# Designing a minibinder against a Thomasclavelia PepSY domain-containing protein

A phenylalanine in a loop marks one end of the binding site on this PepSY domain-containing protein from Thomasclavelia. The site continues across a β-sheet that offers acidic side chains, a hydrophobic patch and a strand edge.

Target sequence: MKKILLITVVTSLIGVTGCSNKTIAEDKAKKIALNDAEVSEANITFTIQGKDQNGYHYLFEDDNYTYEYEIDIHDGTIENKEILVKEFSPLNDYDKIISSDEAKTISLNYFNFTESDISNLNIELDNDSSNIYYNISFTKDKHHYSINVEAVNGIPTNAKTTKSS

Starting 84-residue minibinder: QLLGLTFSNGDDVNQVLKLSRVIRKVRQARNQALHKAYYDYRKGKISKKELEKAYDKIYKKADKKREKAEKALEDYVAKIMAAA

Structure prediction before any mutation:
């Protein structure tokens, strides 16, 4: 499998002196989002896209997820990211839940981070209701990340990235 | 094949995304209710027949909300395209 973690393409843009009037190409911003999501265009079934003065906005769907990205129009930074599971996945092994370490690994892999990249990691198993999942949050740079990992099948849901003050 | 909506107006894309998010919230609430029903069945709190009834009720409720939200999105997009 070819990993194009070449956010080095994005890193090259970040190395550019911030010319405030220059915007990145729309196709480049779309590629940033698709590469981050690790989604092949061939599998996409629906898109909404456009831009405002601050960002490119992409929503795309494959069979399993809806992905929403906001990409900074000048430097290609992923400003917001939300990924939601589309369909109910039956729980074949309900009596077996994954460990918190496995949920942590799933969440870090989802955002393409290592444990050394983040701070303020919080993991909480929510088993007070019929929905059993891990609520996971952490900080990297000036962004707060959160995600729910469904505890039986390890399915990430409700991933959010926001700027922290 | 691939369906795509591309907007050059920032207010339009933001409103379309807002309306699309309503659809996704209905989907998320549906999935949470389905998970609860399956959990109750696996723990022996309800029978398989009760699970099937719960699924039918959950899907019917979610389908009504989804259809309303999809209509709102479709109407807004049609309005934008007619104005273009």
């Amino acid at each position: 499998m070819k990993k194009i973690l070449l956010i080095t393409v994005v890193t090259s843009l970040i190395g550019v002196t911030g010319c405030s009037n220059k915007t990145i190409a729309e196709d480049k911003a779309k590629k940033i989002a698709l590469n981050d999501a690790e989604v092949s265009e061939a599998n996409i079934t629906f898109t909404i896209q456009g831009k405002d003065q601050n960002g490119y906005h992409y929503l795309f769907e494959d069979d399993n997820y809806t992905y929403e990205y906001e990409i900074d129009i000048h430097d290609g930074t992923i400003e917001n990211k939300e990924i939601l599971v589309k369909e109910f996945s039956p729980l074949n092994d309900y009596d077996k839940i994954i460990s918190s370490d496995e949920a942590k690994t799933i969440s870090l892999n989802y955002f393409n981070f290592t444990e050394s990249d983040i701070s303020n990691l919080n993991i909480e198993l929510d088993n007070d209701s019929s929905n059993i999942y891990y609520n996971i949050s952490f900080t990297k740079d000036k962004h707060h990340y959160s995600i729910n990992v469904e505890a039986v099948n390890g399915i990430p849901t409700n991933a959010k990235t926001t700027k922290s003050s | 094949q691939l369906l795509g909506l591309t907007f050059s107006n920032g207010d339009d894309v933001n409103q379309v995304l807002k309306l699309s998010r309503v659809i996704r919230k209905v989907r998320q609430a549906r999935n949470q209710a389905l998970h609860k029903a399956y959990y109750d069945y696996r723990k022996g709190k309800i029978s398989k027949k009760e699970l099937e009834k719960a699924y039918d009720k959950i899907y019917k409720k979610a389908d009504k909300k989804r259809e309303k939200a999809e209509k709102a999105l479709e109407d807004y997009v049609a309005k934008i395209m007619a104005a273009a």

The binder's short strand pairs with target Thr47 and Gln49. Its first helix lays Leu17 against target Ile48, offers Arg21 and Arg24 to target Glu68, and reaches that phenylalanine, Phe88. All structures here are models, and the changes in binding are estimates that no experiment has checked.

## 1. Gly4, Gly10 and Val16

Mutating binder Gly4 to Ala, Gly10 to Gln and Val16 to Gly weakens predicted binding. The variant cannot be placed reliably on the target. Val16 had packed against target Ile48, and glycine both removes that side chain and tends to loosen helices, making it a plausible cause.

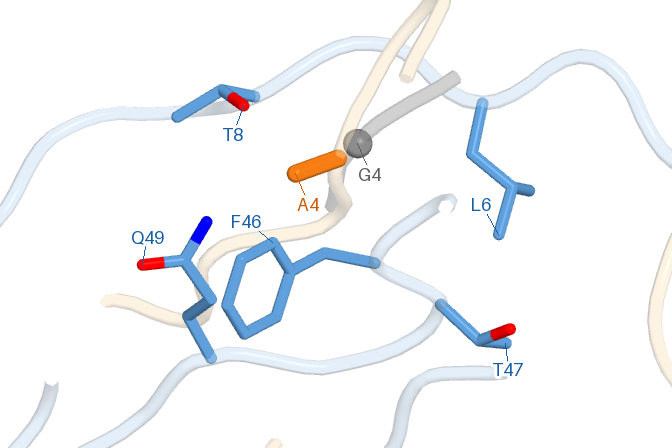
Binder Gly4 to Ala near target Phe46, Thr47 and Gln49, with the old residue gray, the new one orange and the target's residues blue. Here and below, any dashes link polar atoms that lie close in one sampled model; the text follows the consensus of the predictions, so the two can differ.

## 2. Asn9 and Val13

Changing Asn9 to Glu and Val13 to Ala has a negative predicted effect. Asn9 only grazed target Lys51, whereas Val13 rested on target Gly50. Alanine may be too short to fill that space, though the new complex is too uncertain to show it.

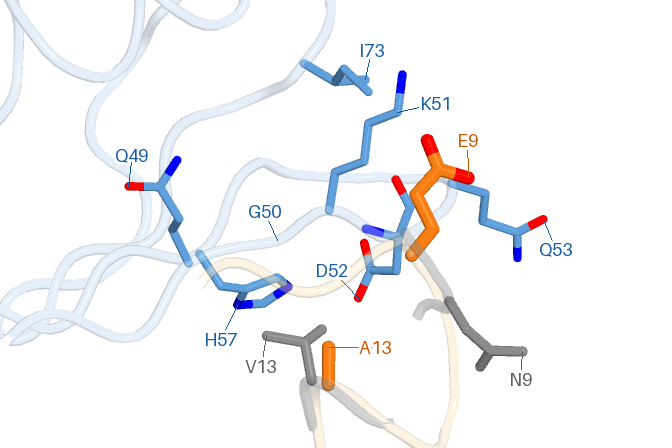
Val13 to Ala and Asn9 to Glu, overlaid on the earlier pose, near target Gly50 and Lys51.

## 3. Lys36 and Tyr55

With Lys36 to Ser and Tyr55 to Trp, predicted binding is essentially unchanged. Serine loses most of the contact with target Ser130, while the tryptophan, on the second helix, settles against target Phe88 and Pro90. The effects may cancel or both be small. Neither mutation is kept.

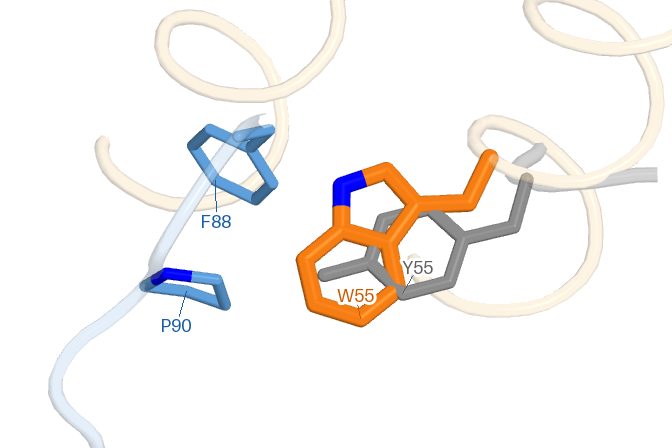
Tyr55 to Trp beside target Phe88 and Pro90.

## 4. Leu17 and Ser20

Leu17 to Arg with Ser20 to Met gives weaker predicted binding, and no dependable complex emerges. Leu17 sat against target Ile48, His57 and Leu59, with Ser20 at the margin. This largely hydrophobic patch probably suits a charge poorly, and methionine may add crowding.

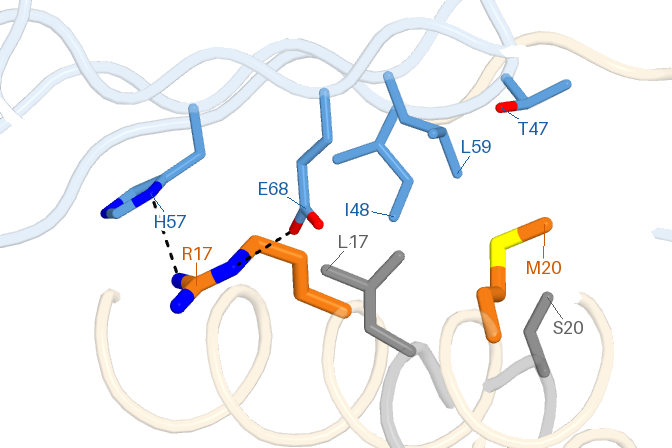
Leu17 to Arg and Ser20 to Met near target Ile48, His57 and Leu59.

## 5. Phe7 and Tyr38

Phe7 to Leu and Tyr38 to Leu strengthen predicted binding, making this the best design so far. Leu7 keeps the backbone hydrogen bond to target Gln49 but gives up packing on Ile48. Position 38 leaves target Leu91 and just brushes Phe88. Elsewhere, binder His35 gains a hydrogen bond to target Asn131, and binder Tyr39 meets target Asp128. The smaller side chains may let the helix seat better, but neither can be credited alone.

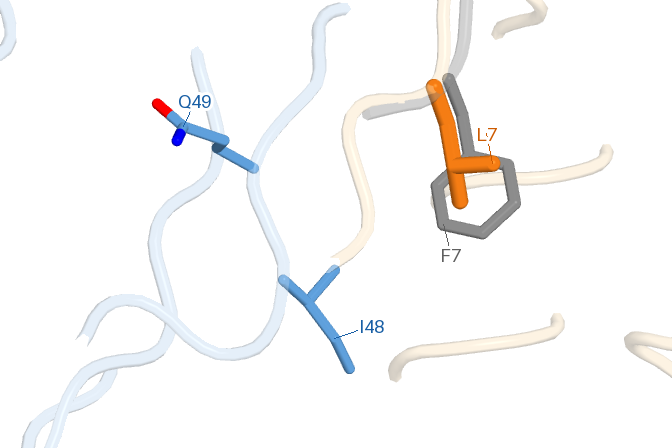
Phe7 to Leu beside target Ile48 and Gln49.

## 6. Leu7 and Arg21

On this new background, Leu7 to Ala and Arg21 to His make predicted binding much weaker. The binder's placement becomes uncertain. Alanine could in principle keep the backbone bond to target Gln49, but a short, mostly neutral histidine is unlikely to replace the salt bridge to target Glu68.

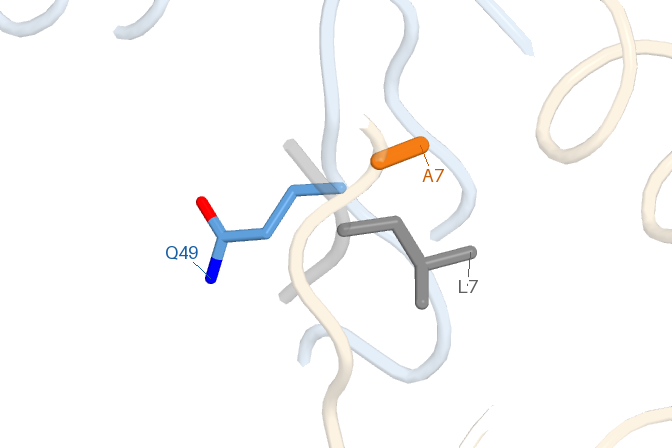
Leu7 to Ala, overlaid on the earlier pose, beside target Gln49.

## 7. Leu5 and Asn31

For Leu5 to Val with Asn31 to Trp, the predicted effect is strongly negative. Strand pairing survives. Asn31 had packed against target Phe88 and hydrogen-bonded to its backbone; tryptophan instead contacts target Ile4, Tyr133 and Glu150. Binder His35 also loses its bond to target Asn131. A new salt bridge from Arg24 to target Glu82 apparently cannot compensate.

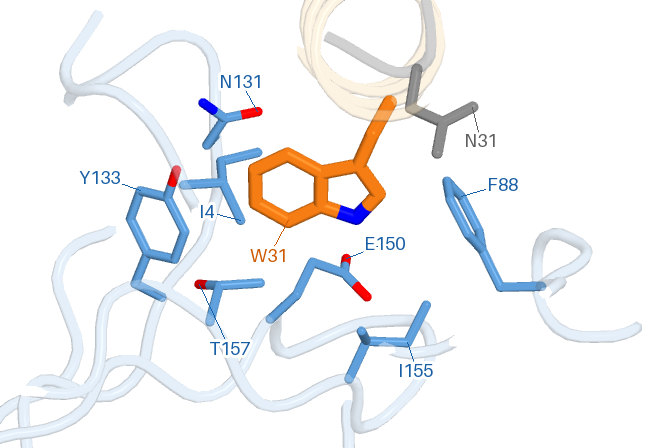
Asn31 to Trp among target Phe88, Tyr133 and Glu150.

## 8. Gly4, Arg24 and Gln32

Together, Gly4 to Leu, Arg24 to Phe and Gln32 to Leu weaken predicted binding. The binder shifts, with Leu4 meeting target Thr47 and Gln49, and Leu32 meeting target Tyr133. Phe24 preserves arginine's packing on target Leu59, Thr66 and Leu84 but not its salt bridge to Glu68. That loss, with others at binder His35 and Tyr39, may outweigh the gains.

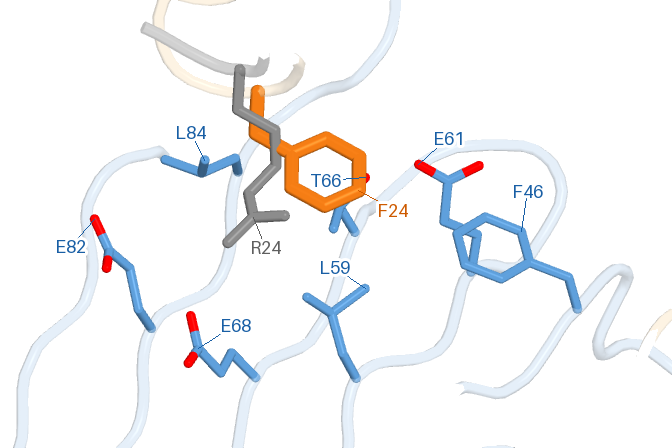
Arg24 to Phe near target Leu59, Thr66, Glu68 and Leu84.

## 9. Gly4 and Arg30

Gly4 to Glu plus Arg30 to Lys has a negative predicted effect. Glu4 gains a backbone bond to target Ile7 and a salt bridge to target Lys30. The binder's new lysine still pairs with target Glu87 but lacks arginine's hydrogen bond to the Lys86 backbone. The binder also moves, and Tyr39 leaves target Asp128 and Ser129, which may contribute.

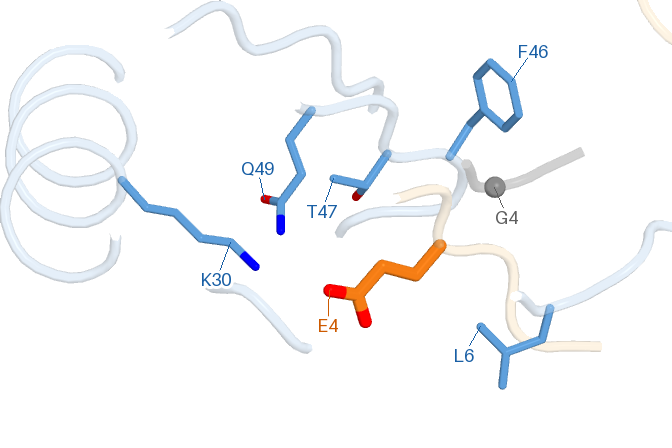
Gly4 to Glu near target Lys30, Phe46 and Thr47.

## 10. Arg24 and Leu38

After Arg24 to Lys and Leu38 to Ala, predicted binding is far weaker, with no trustworthy arrangement of the chains. Leu38 made little contact, so suspicion falls on position 24. Lysine keeps the charge but may not reproduce arginine's combination of packing and pairing with target Glu68.

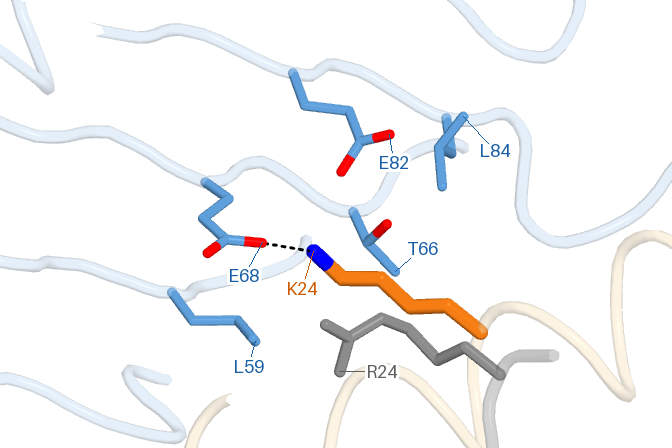
Arg24 to Lys near target Leu59, Thr66 and Glu68.

## 11. Ile23, Gln28 and Arg42

Ile23 to Val, Gln28 to Ser and Arg42 to Tyr have a positive predicted effect, and all three join the best design so far. Ser28 packs against target Leu84, which glutamine only skimmed, and binder Lys25 gains a salt bridge to target Glu82. Position 23 has no steady contact, and position 42 stays peripheral. Serine may let the helix approach more closely, although it is not tested alone. The binder shifts and sheds the His35 and Tyr39 contacts gained in variant 5, so those appear dispensable.

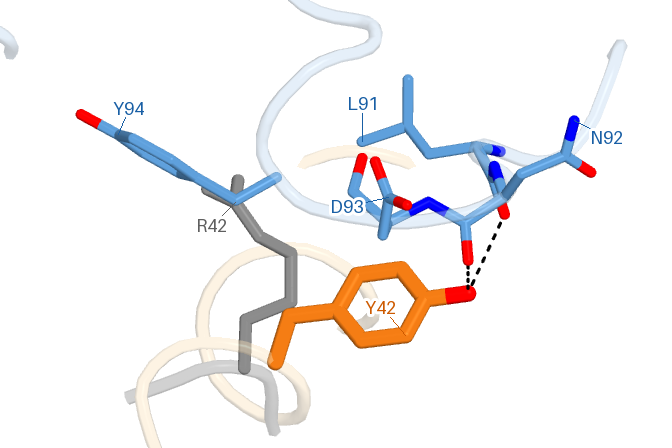
Arg42 to Tyr near target Asn92 and Tyr94, with the old binder overlaid on the new pose.

## 12. His35 and Tyr42

Mutating His35 to Gln and Tyr42 to Lys weakens predicted binding. Gln35 keeps target Phe88 and hydrogen-bonds to Glu150 but loses Val152, while Lys42 makes no lasting contact. Binder Ser28 comes off target Leu84, suggesting that the new bond does not repay the lost packing.

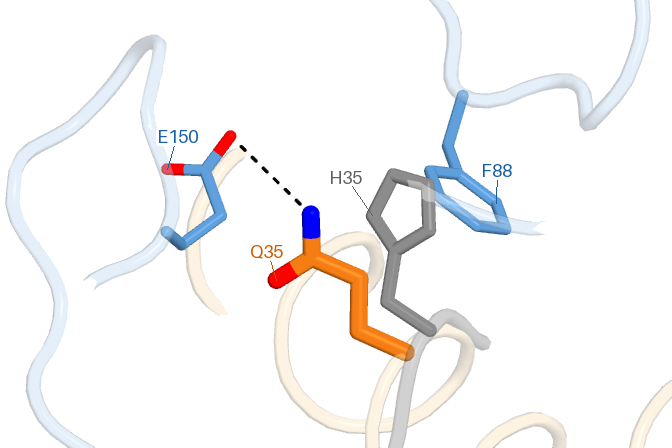
His35 to Gln near target Phe88 and Glu150, with the old binder overlaid on the new pose.

## 13. Leu5 and Leu17

Leu5 to Asp with Leu17 to Ala has a large negative predicted effect. No clear binding mode remains. Aspartate is a poor strand former and may disturb pairing with target Thr47 and Gln49, while alanine probably leaves target Ile48 and His57 less covered.

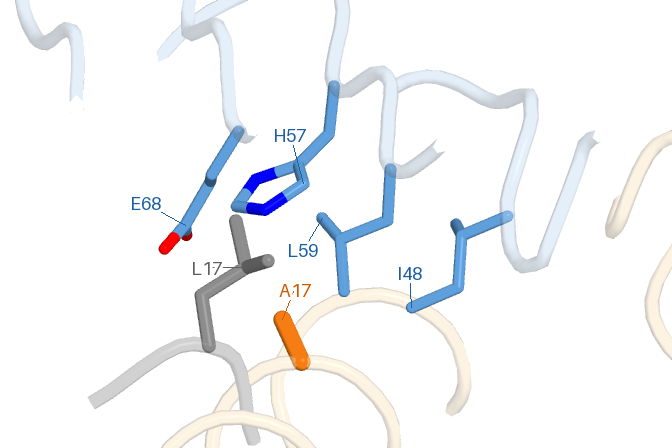
Leu17 to Ala near target Ile48, His57 and Leu59.

## 14. Gly4, Leu38 and Lys43

With Gly4 to Gln, Leu38 to Phe and Lys43 to Met, predicted binding is much weaker. Gln4 and Met43 make little or no contact, while Phe38 packs against target Phe88 and Tyr94. The binder shifts, losing the contacts of Lys25 with target Glu82 and Ser28 with target Leu84. The ring may gain local packing at the expense of the helix's overall fit.

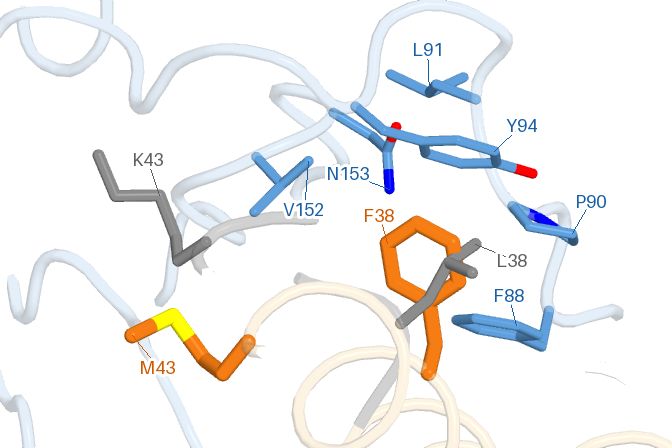
Leu38 to Phe and Lys43 to Met near target Phe88, Pro90 and Tyr94.

## 15. Thr6, Asp12 and His35

The predicted effect of Thr6 to Val, Asp12 to His and His35 to Glu is negative. Val6 loosens its contact with target Gln49, position 12 stays off the interface, and Glu35 retains target Phe88 but loses Val152. Binder Ser28 again leaves target Leu84. New backbone bonds at binder Gly4 seem not to offset these losses.

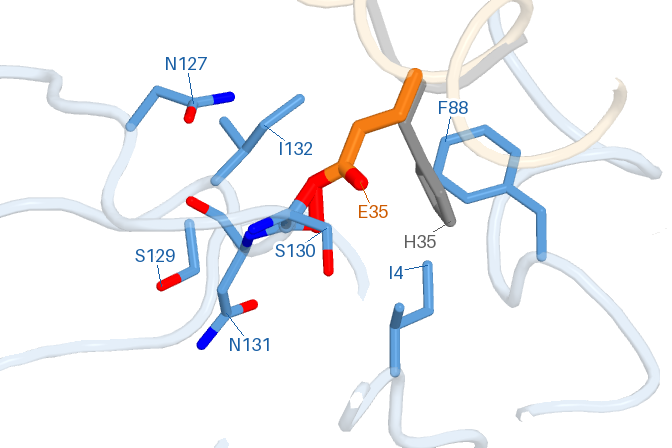
His35 to Glu near target Phe88 and Asn131, with the old binder overlaid on the new pose.

## 16. Gly4, Arg27 and Lys43

Combining Gly4 to Leu, Arg27 to Glu and Lys43 to Met yields weaker predicted binding. Leu4 lies along target Phe46 through Gln49, but position 27 loses its packing on target Lys86, and Met43 has no stable partner. Glutamate may be unwelcome so near the target's acidic residues.

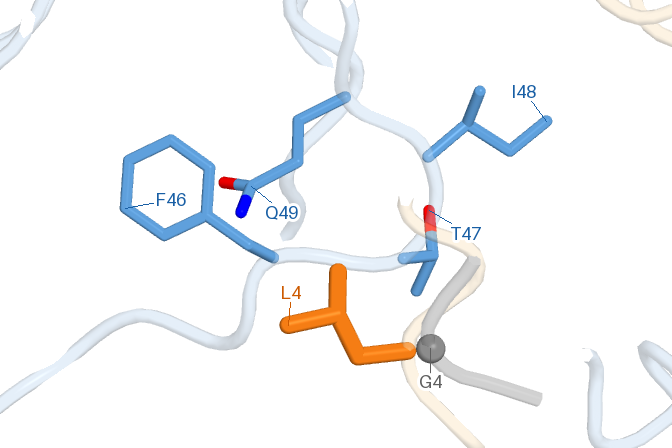
Gly4 to Leu along target Phe46 through Gln49, with the old binder overlaid on the new pose.

## 17. Lys25 and Asn31

Lys25 to Asn and Asn31 to Arg weaken predicted binding sharply, leaving the complex poorly defined. Asparagine cannot form lysine's salt bridge to target Glu82, and arginine may be too large for the place Asn31 held against target Phe88.

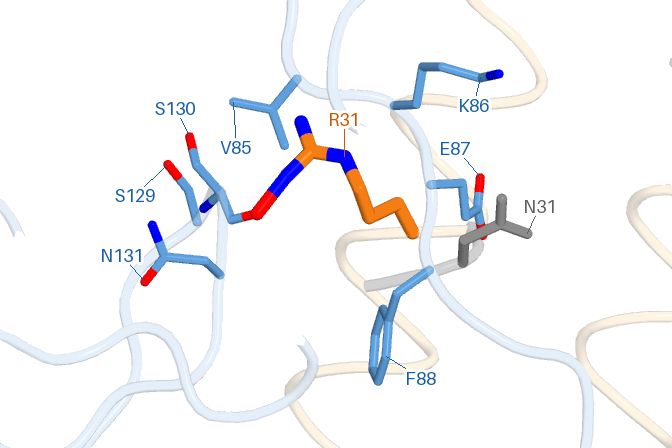
Asn31 to Arg near target Lys86, Glu87 and Phe88.

## 18. Arg21 and Lys36

For Arg21 to Asn with Lys36 to Gln, predicted binding is far weaker. Asn21 scarcely reaches target Glu68, so the salt bridge is gone, while position 36 is marginal before and after. Since variant 3 tolerates replacing Lys36, the loss of Arg21 is the likelier cause.

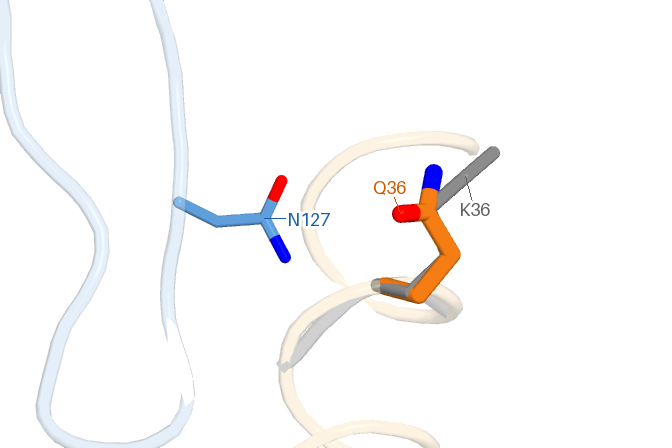
Lys36 to Gln near target Asn127, with the old binder overlaid on the new pose.

## What the target wants

The best design overall is variant 11, which carries Phe7 to Leu, Ile23 to Val, Gln28 to Ser, Tyr38 to Leu and Arg42 to Tyr. Its predicted binding is much stronger than the starting design's, and its interface is modeled with confidence.

Final sequence: QLLGLTLSNGDDVNQVLKLSRVVRKVRSARNQALHKALYDYYKGKISKKELEKAYDKIYKKADKKREKAEKALEDYVAKIMAAA

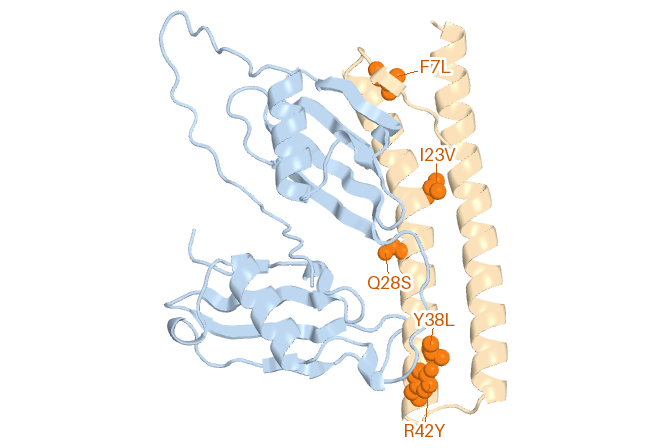
The final complex, with the target pale blue, the binder pale orange and side chains that differ from the start as orange spheres.

The predictions favor a binder strand, here with Leu5 and Leu7, whose backbone pairs with target Thr47 and Gln49. Beside it, they favor aliphatic side chains at binder positions 13, 16 and 17, covering target Ile48, Gly50 and His57. Across the acidic region, the preferred arrangement has Arg21 and Arg24 on target Glu68, Lys25 on target Glu82, and a small Ser28 against target Leu84. Binder Asn31, Leu34 and His35 then gather around target Phe88, with leucine the favored neighbor at position 38.

Because the mutations come in groups, each preference is an inference. On that basis, the predictions argue against replacing either arginine at Glu68, charging or shrinking binder Leu17, enlarging Asn31, making position 27 acidic, or exchanging His35 for Gln or Glu. No variant that replaces Gly4 improves. Above all, they disfavor extra local contacts that come at the cost of the helix's central salt bridges and packing.